The target was a bacterial carboxypeptidase regulatory-like domain-containing protein, or possibly one domain of it.

Target sequence: MRIFSLLVVLLLASFGCDSGPKLYDISGKVSFDGVPVAKGDITLRPEKTSTAPQGAMIKDGSFQMKANEGKYKVEIISTRLVPGKKGPMGEDAIEEFIPEKYNTKTTLSAEVKTTGKNELLFELTSKK

Its site included strands carrying Asp41, Arg45 and Met57, an acidic strand running from Asp92 to Glu96, and neighbouring loops. The binder was a 120-residue nanobody, numbered here sequentially along its chain.

Starting sequence: EVQLAESGGGLVEPGGSLRLSCAASGRISNFRKVGWGRQAPGKQRELVATITSEGIIFYVDSVKGRFTISRDNAKNTVYLQMNSLKPEDTAVYYCNALSPPTGNIAYESWGQGTQVTVSS

This is the structural model for those sequences.
Amino acid sequence: MRIFSLLVVLLLASFGCDSGPKLYDISGKVSFDGVPVAKGDITLRPEKTSTAPQGAMIKDGSFQMKANEGKYKVEIISTRLVPGKKGPMGEDAIEEFIPEKYNTKTTLSAEVKTTGKNELLFELTSKK
Amino acid sequence: EVQLAESGGGLVEPGGSLRLSCAASGRISNFRKVGWGRQAPGKQRELVATITSEGIIFYVDSVKGRFTISRDNAKNTVYLQMNSLKPEDTAVYYCNALSPPTGNIAYESWGQGTQVTVSS
């Protein structure tokens, strides 16, 4: 009679509910000198973990992506054609025109939260 | 300074699949971004999918869930797996690479293209 009780207890111990870290929806807007960034890249680089950076393309001043909860450094890049300049194989030369303080030396940060909406706003300027 | 060569295009029925390949003359792991664009008749070239040197992937909305970009650094090749193809996917598909910048200047290279035709 007592053997059946142990088997039932073992079956209930598989009571787990998770498959891994949850991703949260993020949306946002990016402008440069008051003009929406037509085309660019945004990267969220985790501050505390070794997890890979996450990112999205910026289109017409907007972006959407998913990321884990936590704090991030934010890097923003946008490009434009450099008229009349070509590489050795006739490649187009393009200029990354967003200042370094918003990418390689970023001062931008974001926090992705588990509650509420993750809506980000980045109003970038060419001013120092 | 990279040469890009696309292959794997063809004629396919709606709902079919194709796998595009892009062979590069340079080391693709060194490029800031590699990917695929397409140009339908009478339209401007548009971006389809990209993958960065850090592994960040982007898809345009019209192909999400149907197309998969990947790369094989050992073979120096970028792939685009195209499933559930639709007539609106008909275009010339171009491989694309963006060099690491020197200062703030980078160079963008495009392949010659491979035709994908999805017919009813």

All structures and binding effects below were predicted by computation, not measured in a laboratory. Each step applied several swaps to the parent sequence, meaning the best design up to that point.

## Step 1: Three neighbours in CDR3

The Ala106Tyr, Tyr107Lys and Glu108Gly variant was predicted to associate far less readily than the parent sequence. Binder residues 106 and 108 had formed backbone hydrogen bonds with target Ile94 and Asp92, while Tyr107 lay against target Gly87, Glu91 and Ala93. The variant could not be placed reliably, perhaps because flexible glycine and the lost ring at 107 undermined this pairing.

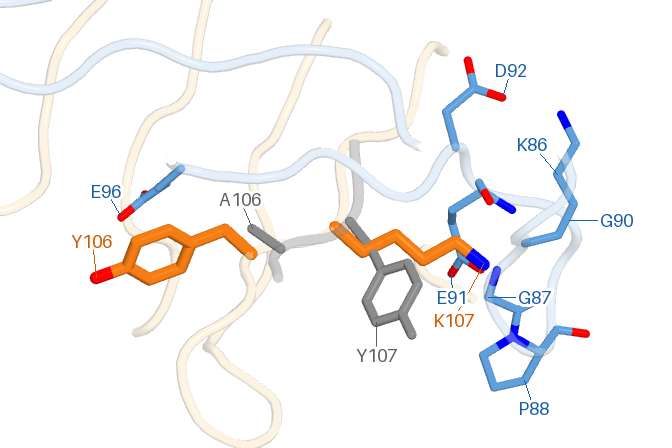
Ala106Tyr and Tyr107Lys overlaid on the earlier pose (old side chains gray, new orange), near target Gly87, Glu91 and Asp92 (blue). These views use one predicted model apiece and draw its polar contacts as dashes; a bond that most other predictions lack is treated as absent in the text.

## Step 2: CDR2 and a proline

Glu54Gln, Ile56Thr and Ser109Pro were likely a large setback. Binder Glu54 had formed a salt bridge with target Arg45, Ile56 had covered target Pro53 through Gly55, and Ser109 had grazed target Glu91. No dependable pose emerged; lost charge, reduced hydrophobic surface and proline's backbone constraint were all plausible causes.

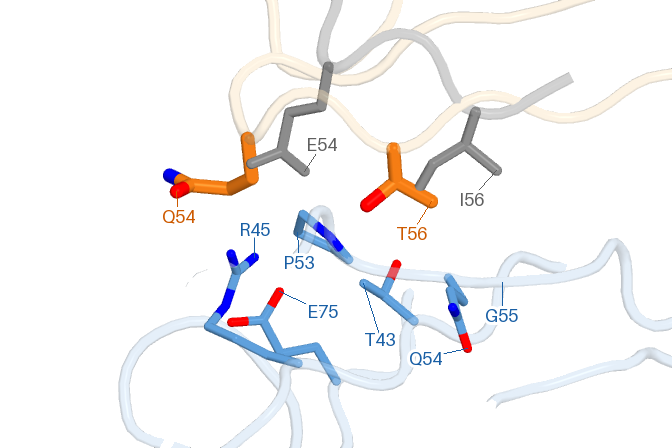
Ile56Thr and Glu54Gln beside target Arg45, Pro53 and Gly55.

## Step 3: Two hydroxyls

With Ala106Ser and Tyr107Phe, predicted affinity stayed about where it was, and neither swap was kept. Serine preserved the backbone bond to target Ile94, while phenylalanine retained tyrosine's packing and added target Lys86. The tyrosine hydroxyl therefore seemed dispensable.

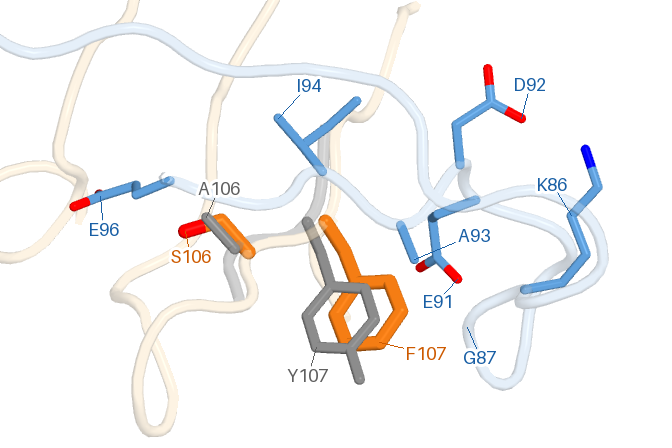
Tyr107Phe and Ala106Ser beside target Lys86, Glu91 and Ile94.

## Step 4: Packing residues in two loops

Our model estimated that Phe58Gly, Ile105Tyr and Tyr107Thr greatly diminished binding. Binder Phe58 had rested on target Met57, Ile105 on target Glu95, and Tyr107 on the loop around target Gly87. Removing two packed rings may have been costly, but the resulting pose was too uncertain to interpret.

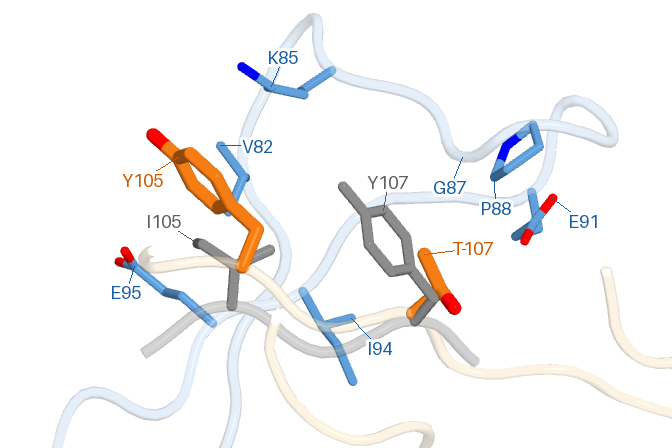
Tyr107Thr and Ile105Tyr beside target Lys85, Gly87 and Glu95.

## Step 5: Positions 58, 99 and 102

Phe58Glu, Ser99Thr and Thr102Val appeared to improve predicted binding, and all entered the parent sequence. Glu58 extended the packing from target Met57 to Asp41, Gly55 and Ala56, although it brought a like charge near Asp41. Binder residues 99 and 102 made no lasting target contact before or after.

In the binder's framework, Glu46 gained a salt bridge to target Lys59, and Lys64 a hydrogen bond to the backbone of target Gln64. These may have outweighed the packing that Ile56 lost on target Gln54 and Gly55.

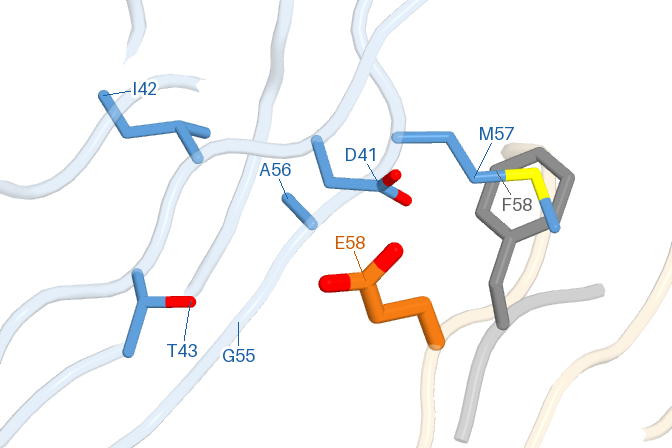
Phe58Glu beside target Asp41, Gly55, Ala56 and Met57.

## Step 6: Polar groups in CDR2

The binder bearing Thr50Tyr and Glu58Asp was expected to engage about as tightly as the parent sequence, which was retained. Both new residues hydrogen-bonded to the backbone of target Met57, and Tyr50 also bonded to target Asp41. However, both recently gained framework contacts disappeared, suggesting an even trade.

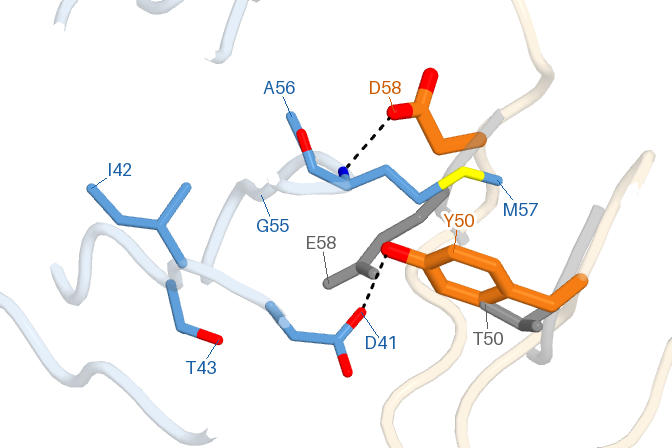
Glu58Asp and Thr50Tyr beside target Asp41 and Met57.

## Step 7: Positions 30 and 58

The Asn30Asp and Glu58Phe variant was predicted to associate more readily and became the parent sequence. Phenylalanine covered the same four target residues without placing a negative charge beside Asp41, a plausible advantage. Binder Ile56 gained packing on target Thr43, while Glu108 lost it on target Ile94. Position 30 held no steady contact, although an indirect contribution remained possible.

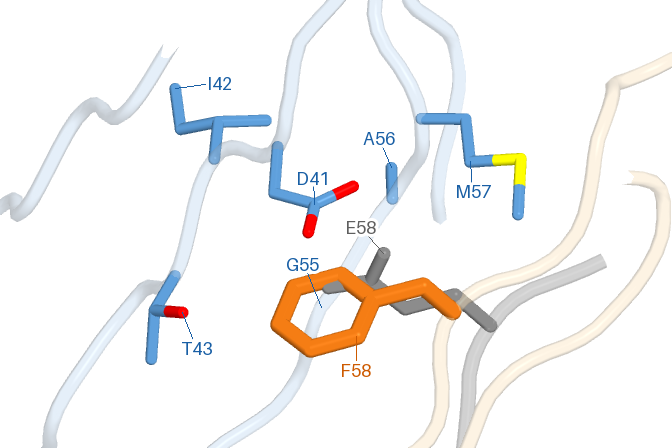
Glu58Phe beside target Asp41, Gly55, Ala56 and Met57.

## Step 8: CDR1 and CDR3 together

Arg32Ala, Leu98Ile and Ala106Ser were likely an improvement and were carried forward. Alanine gave up a salt bridge to target Glu96. Ile98 kept leucine's contact with target Ile94, against which binder Ser106 and Glu108 now also packed. Binder Asn104 exchanged a hydrogen bond to target Glu95 for packing and another hydrogen bond at Glu96. A closer fit along this strand may have more than repaid the lost bridge.

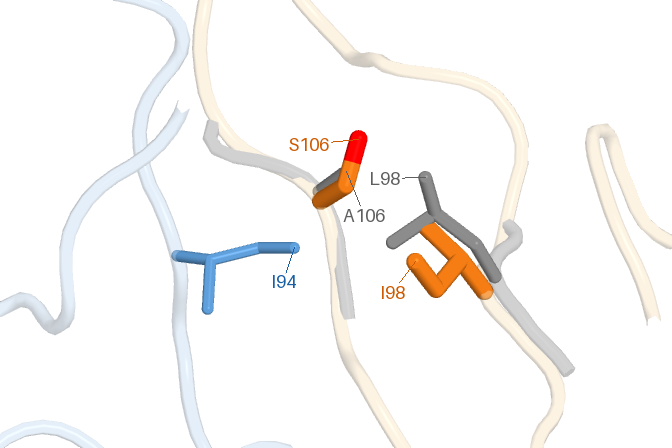
Ala106Ser and Leu98Ile beside target Ile94.

## Step 9: Two aromatics and an isomer

With Phe58Tyr, Tyr59Phe and Ile98Leu, computed affinity fell sharply. Tyr58 added a hydrogen bond to target Thr43, residue 59 still skimmed target Met57, and Leu98 still met target Ile94. Binder Glu46 lost its bridge to target Lys59, but the contacts otherwise did little to explain so large a fall.

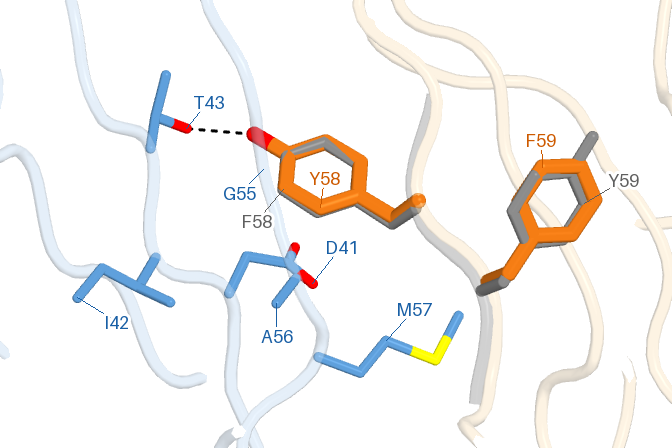
Phe58Tyr and Tyr59Phe beside target Thr43 and Met57.

## Step 10: Along the paired strand

Our model estimated that Ile105Val, Ser106Asp and Glu108Ile severely weakened binding. The replaced residues had lined target Asp92, Ile94 and Glu95, and the variant had no trustworthy pose. Aspartate may have been poorly suited to a position against hydrophobic Ile94, on an already acidic strand.

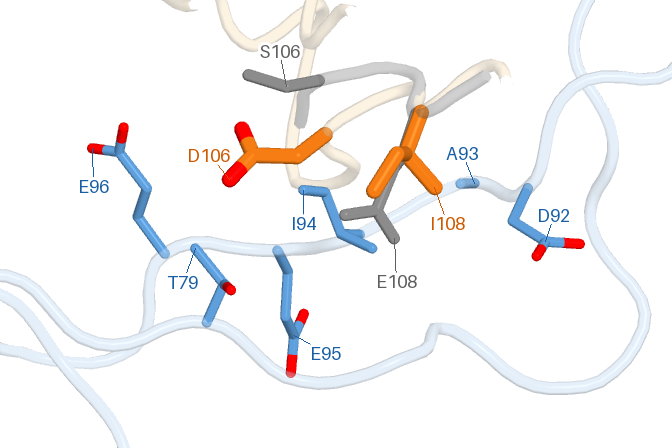
Ser106Asp and Glu108Ile overlaid on the earlier pose, near target Asp92, Ile94 and Glu96.

## Step 11: Two tryptophans

Tyr59Trp and Ile105Trp appeared to impair modelled binding. Trp59 gained a backbone hydrogen bond with target Met57, and Trp105 spread beyond target Glu95 onto Val82, Lys85 and Ala93. Yet binder Asn104 lost its bonds and packing with target Glu96, suggesting that the added bulk displaced this end of the pairing.

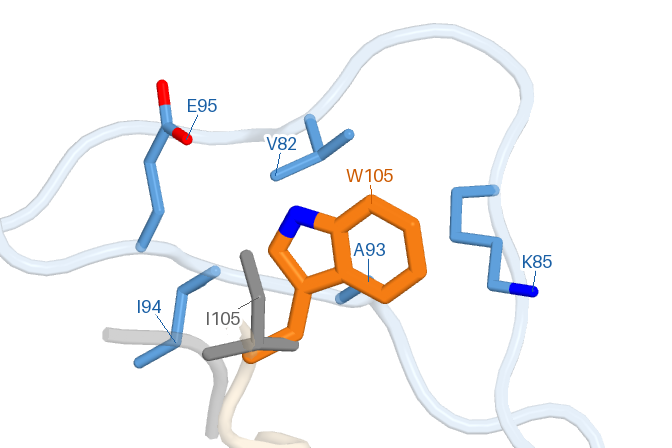
Ile105Trp beside target Val82, Lys85, Ala93 and Glu95.

## Step 12: Positions 50, 105 and 107

The binder bearing Thr50Leu, Ile105Tyr and Tyr107Ile was predicted to engage far less tightly than the parent sequence. Leu50 made fuller contact with target Met57, but Tyr105 left target Glu95 for Lys85 and Ala93, and Ile107 no longer reached target Lys86. Once again, a large ring at 105 coincided with binder Asn104 releasing target Glu96.

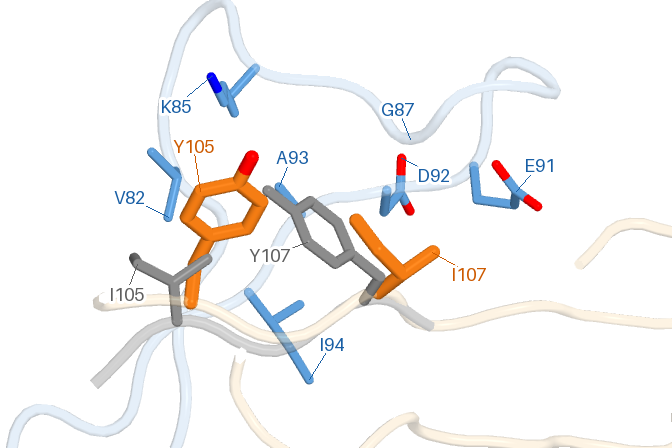
Tyr107Ile and Ile105Tyr beside target Lys85, Gly87 and Ala93.

## Step 13: Three related side chains

The Phe58Tyr, Ile105Leu and Glu108Asp variant was expected to associate much less readily. Tyr58 retained only target Met57, Leu105 shifted from target Glu95 to Lys85, and the framework links to target Lys59 and Gln64 vanished. Asp108 kept its backbone bond to target Asp92 without the close approach of like charges, but any benefit was apparently outweighed.

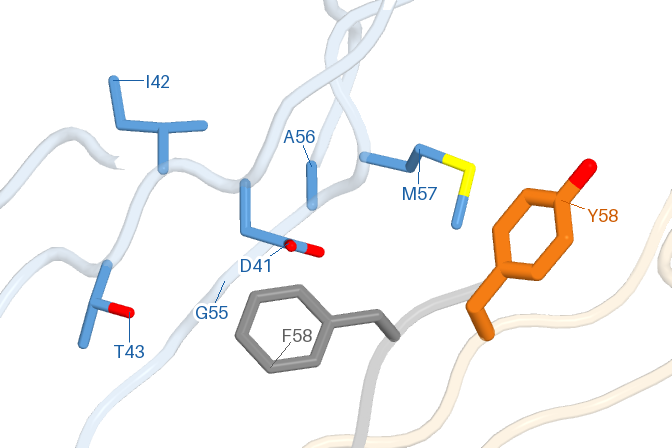
Phe58Tyr beside target Asp41, Ala56 and Met57.

## Step 14: Neighbours in CDR2

Ile57Leu and Phe58Tyr were likely a wash and were not adopted. Binder residue 57 stayed peripheral, while Tyr58 preserved the ring's packing and hydrogen-bonded to target Thr43. Tyrosine thus seemed tolerable here, suggesting that the losses in steps 9 and 13 depended on the accompanying swaps.

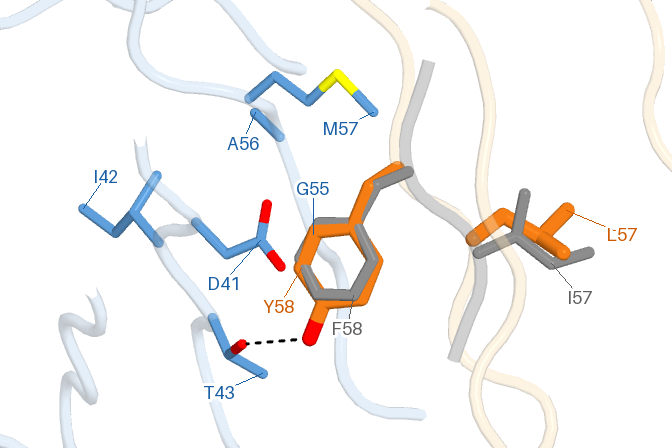
Phe58Tyr and Ile57Leu beside target Thr43, Gly55 and Ala56.

## Step 15: Positions 50, 57 and 59

With Thr50Val, Ile57Leu and Tyr59Glu, predicted affinity fell. Val50 packed against target Met57, which threonine had only brushed, while binder residues 57 and 59 remained in marginal contact. These small changes did not explain the decline.

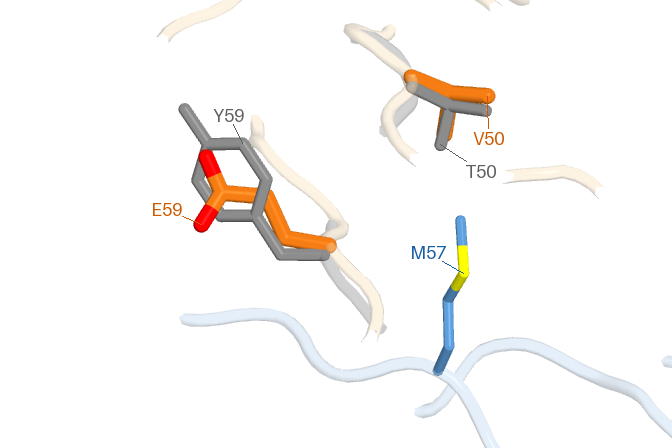
Thr50Val and Tyr59Glu beside target Met57.

## Step 16: Positions 56, 59 and 107

Our model estimated that Ile56Met, Tyr59Val and Tyr107Glu greatly reduced binding. Met56 kept target Pro53 but lost Thr43, and residue 59 still only grazed target Met57. Glu107 surrendered all of tyrosine's packing and set a negative charge near target Glu91, probably adding repulsion.

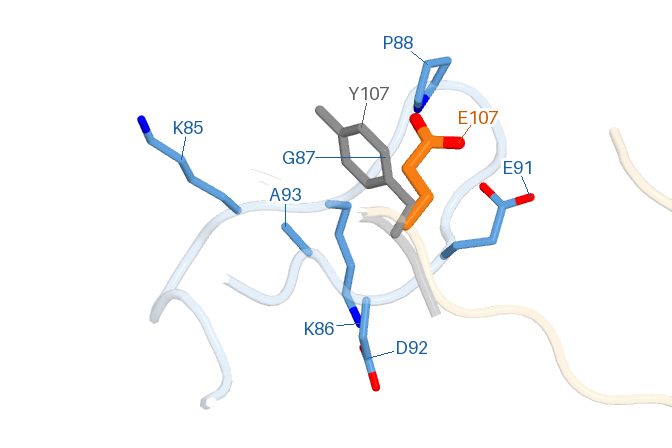
Tyr107Glu beside target Lys86, Gly87, Glu91 and Ala93.

## What the predictions favored

The best design came from step 8 and was predicted to bind far better than the starting nanobody. It carried Asn30Asp, Arg32Ala, Leu98Ile, Ser99Thr, Thr102Val and Ala106Ser.

Final sequence: EVQLAESGGGLVEPGGSLRLSCAASGRISDFAKVGWGRQAPGKQRELVATITSEGIIFYVDSVKGRFTISRDNAKNTVYLQMNSLKPEDTAVYYCNAITPPVGNISYESWGQGTQVTVSS

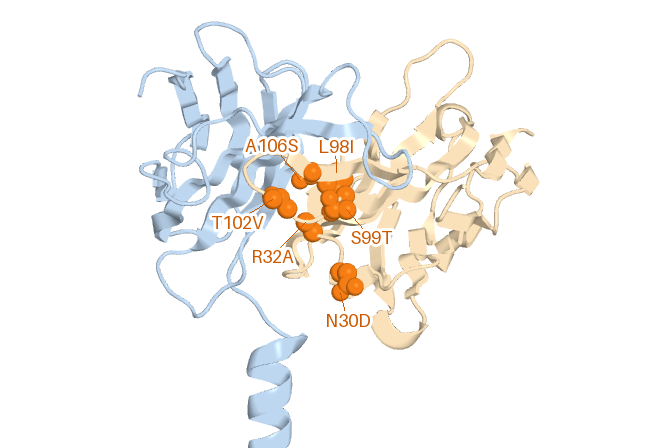
The final complex, with the target pale blue, the binder pale orange and side chains that differ from the start as orange spheres.

The predictions favored a CDR3 whose residues 104, 106 and 108 paired backbone to backbone with target Glu96, Ile94 and Asp92. This arrangement went with isoleucines at 98 and 105, a small neutral residue at 106 and an aromatic ring at 107. A second patch used binder Ile56 against target Thr43 and Pro53, and phenylalanine or tyrosine at 58 over target Met57. Binder Lys33, Glu46 and Glu54 supplied salt bridges to target Asp41, Lys59 and Arg45, respectively.

Because swaps always came in groups, the features to avoid remained inferences: large rings at 105, acids at 106 or 107, loss of the ring at 107, and new contacts made at the expense of the strand pairing.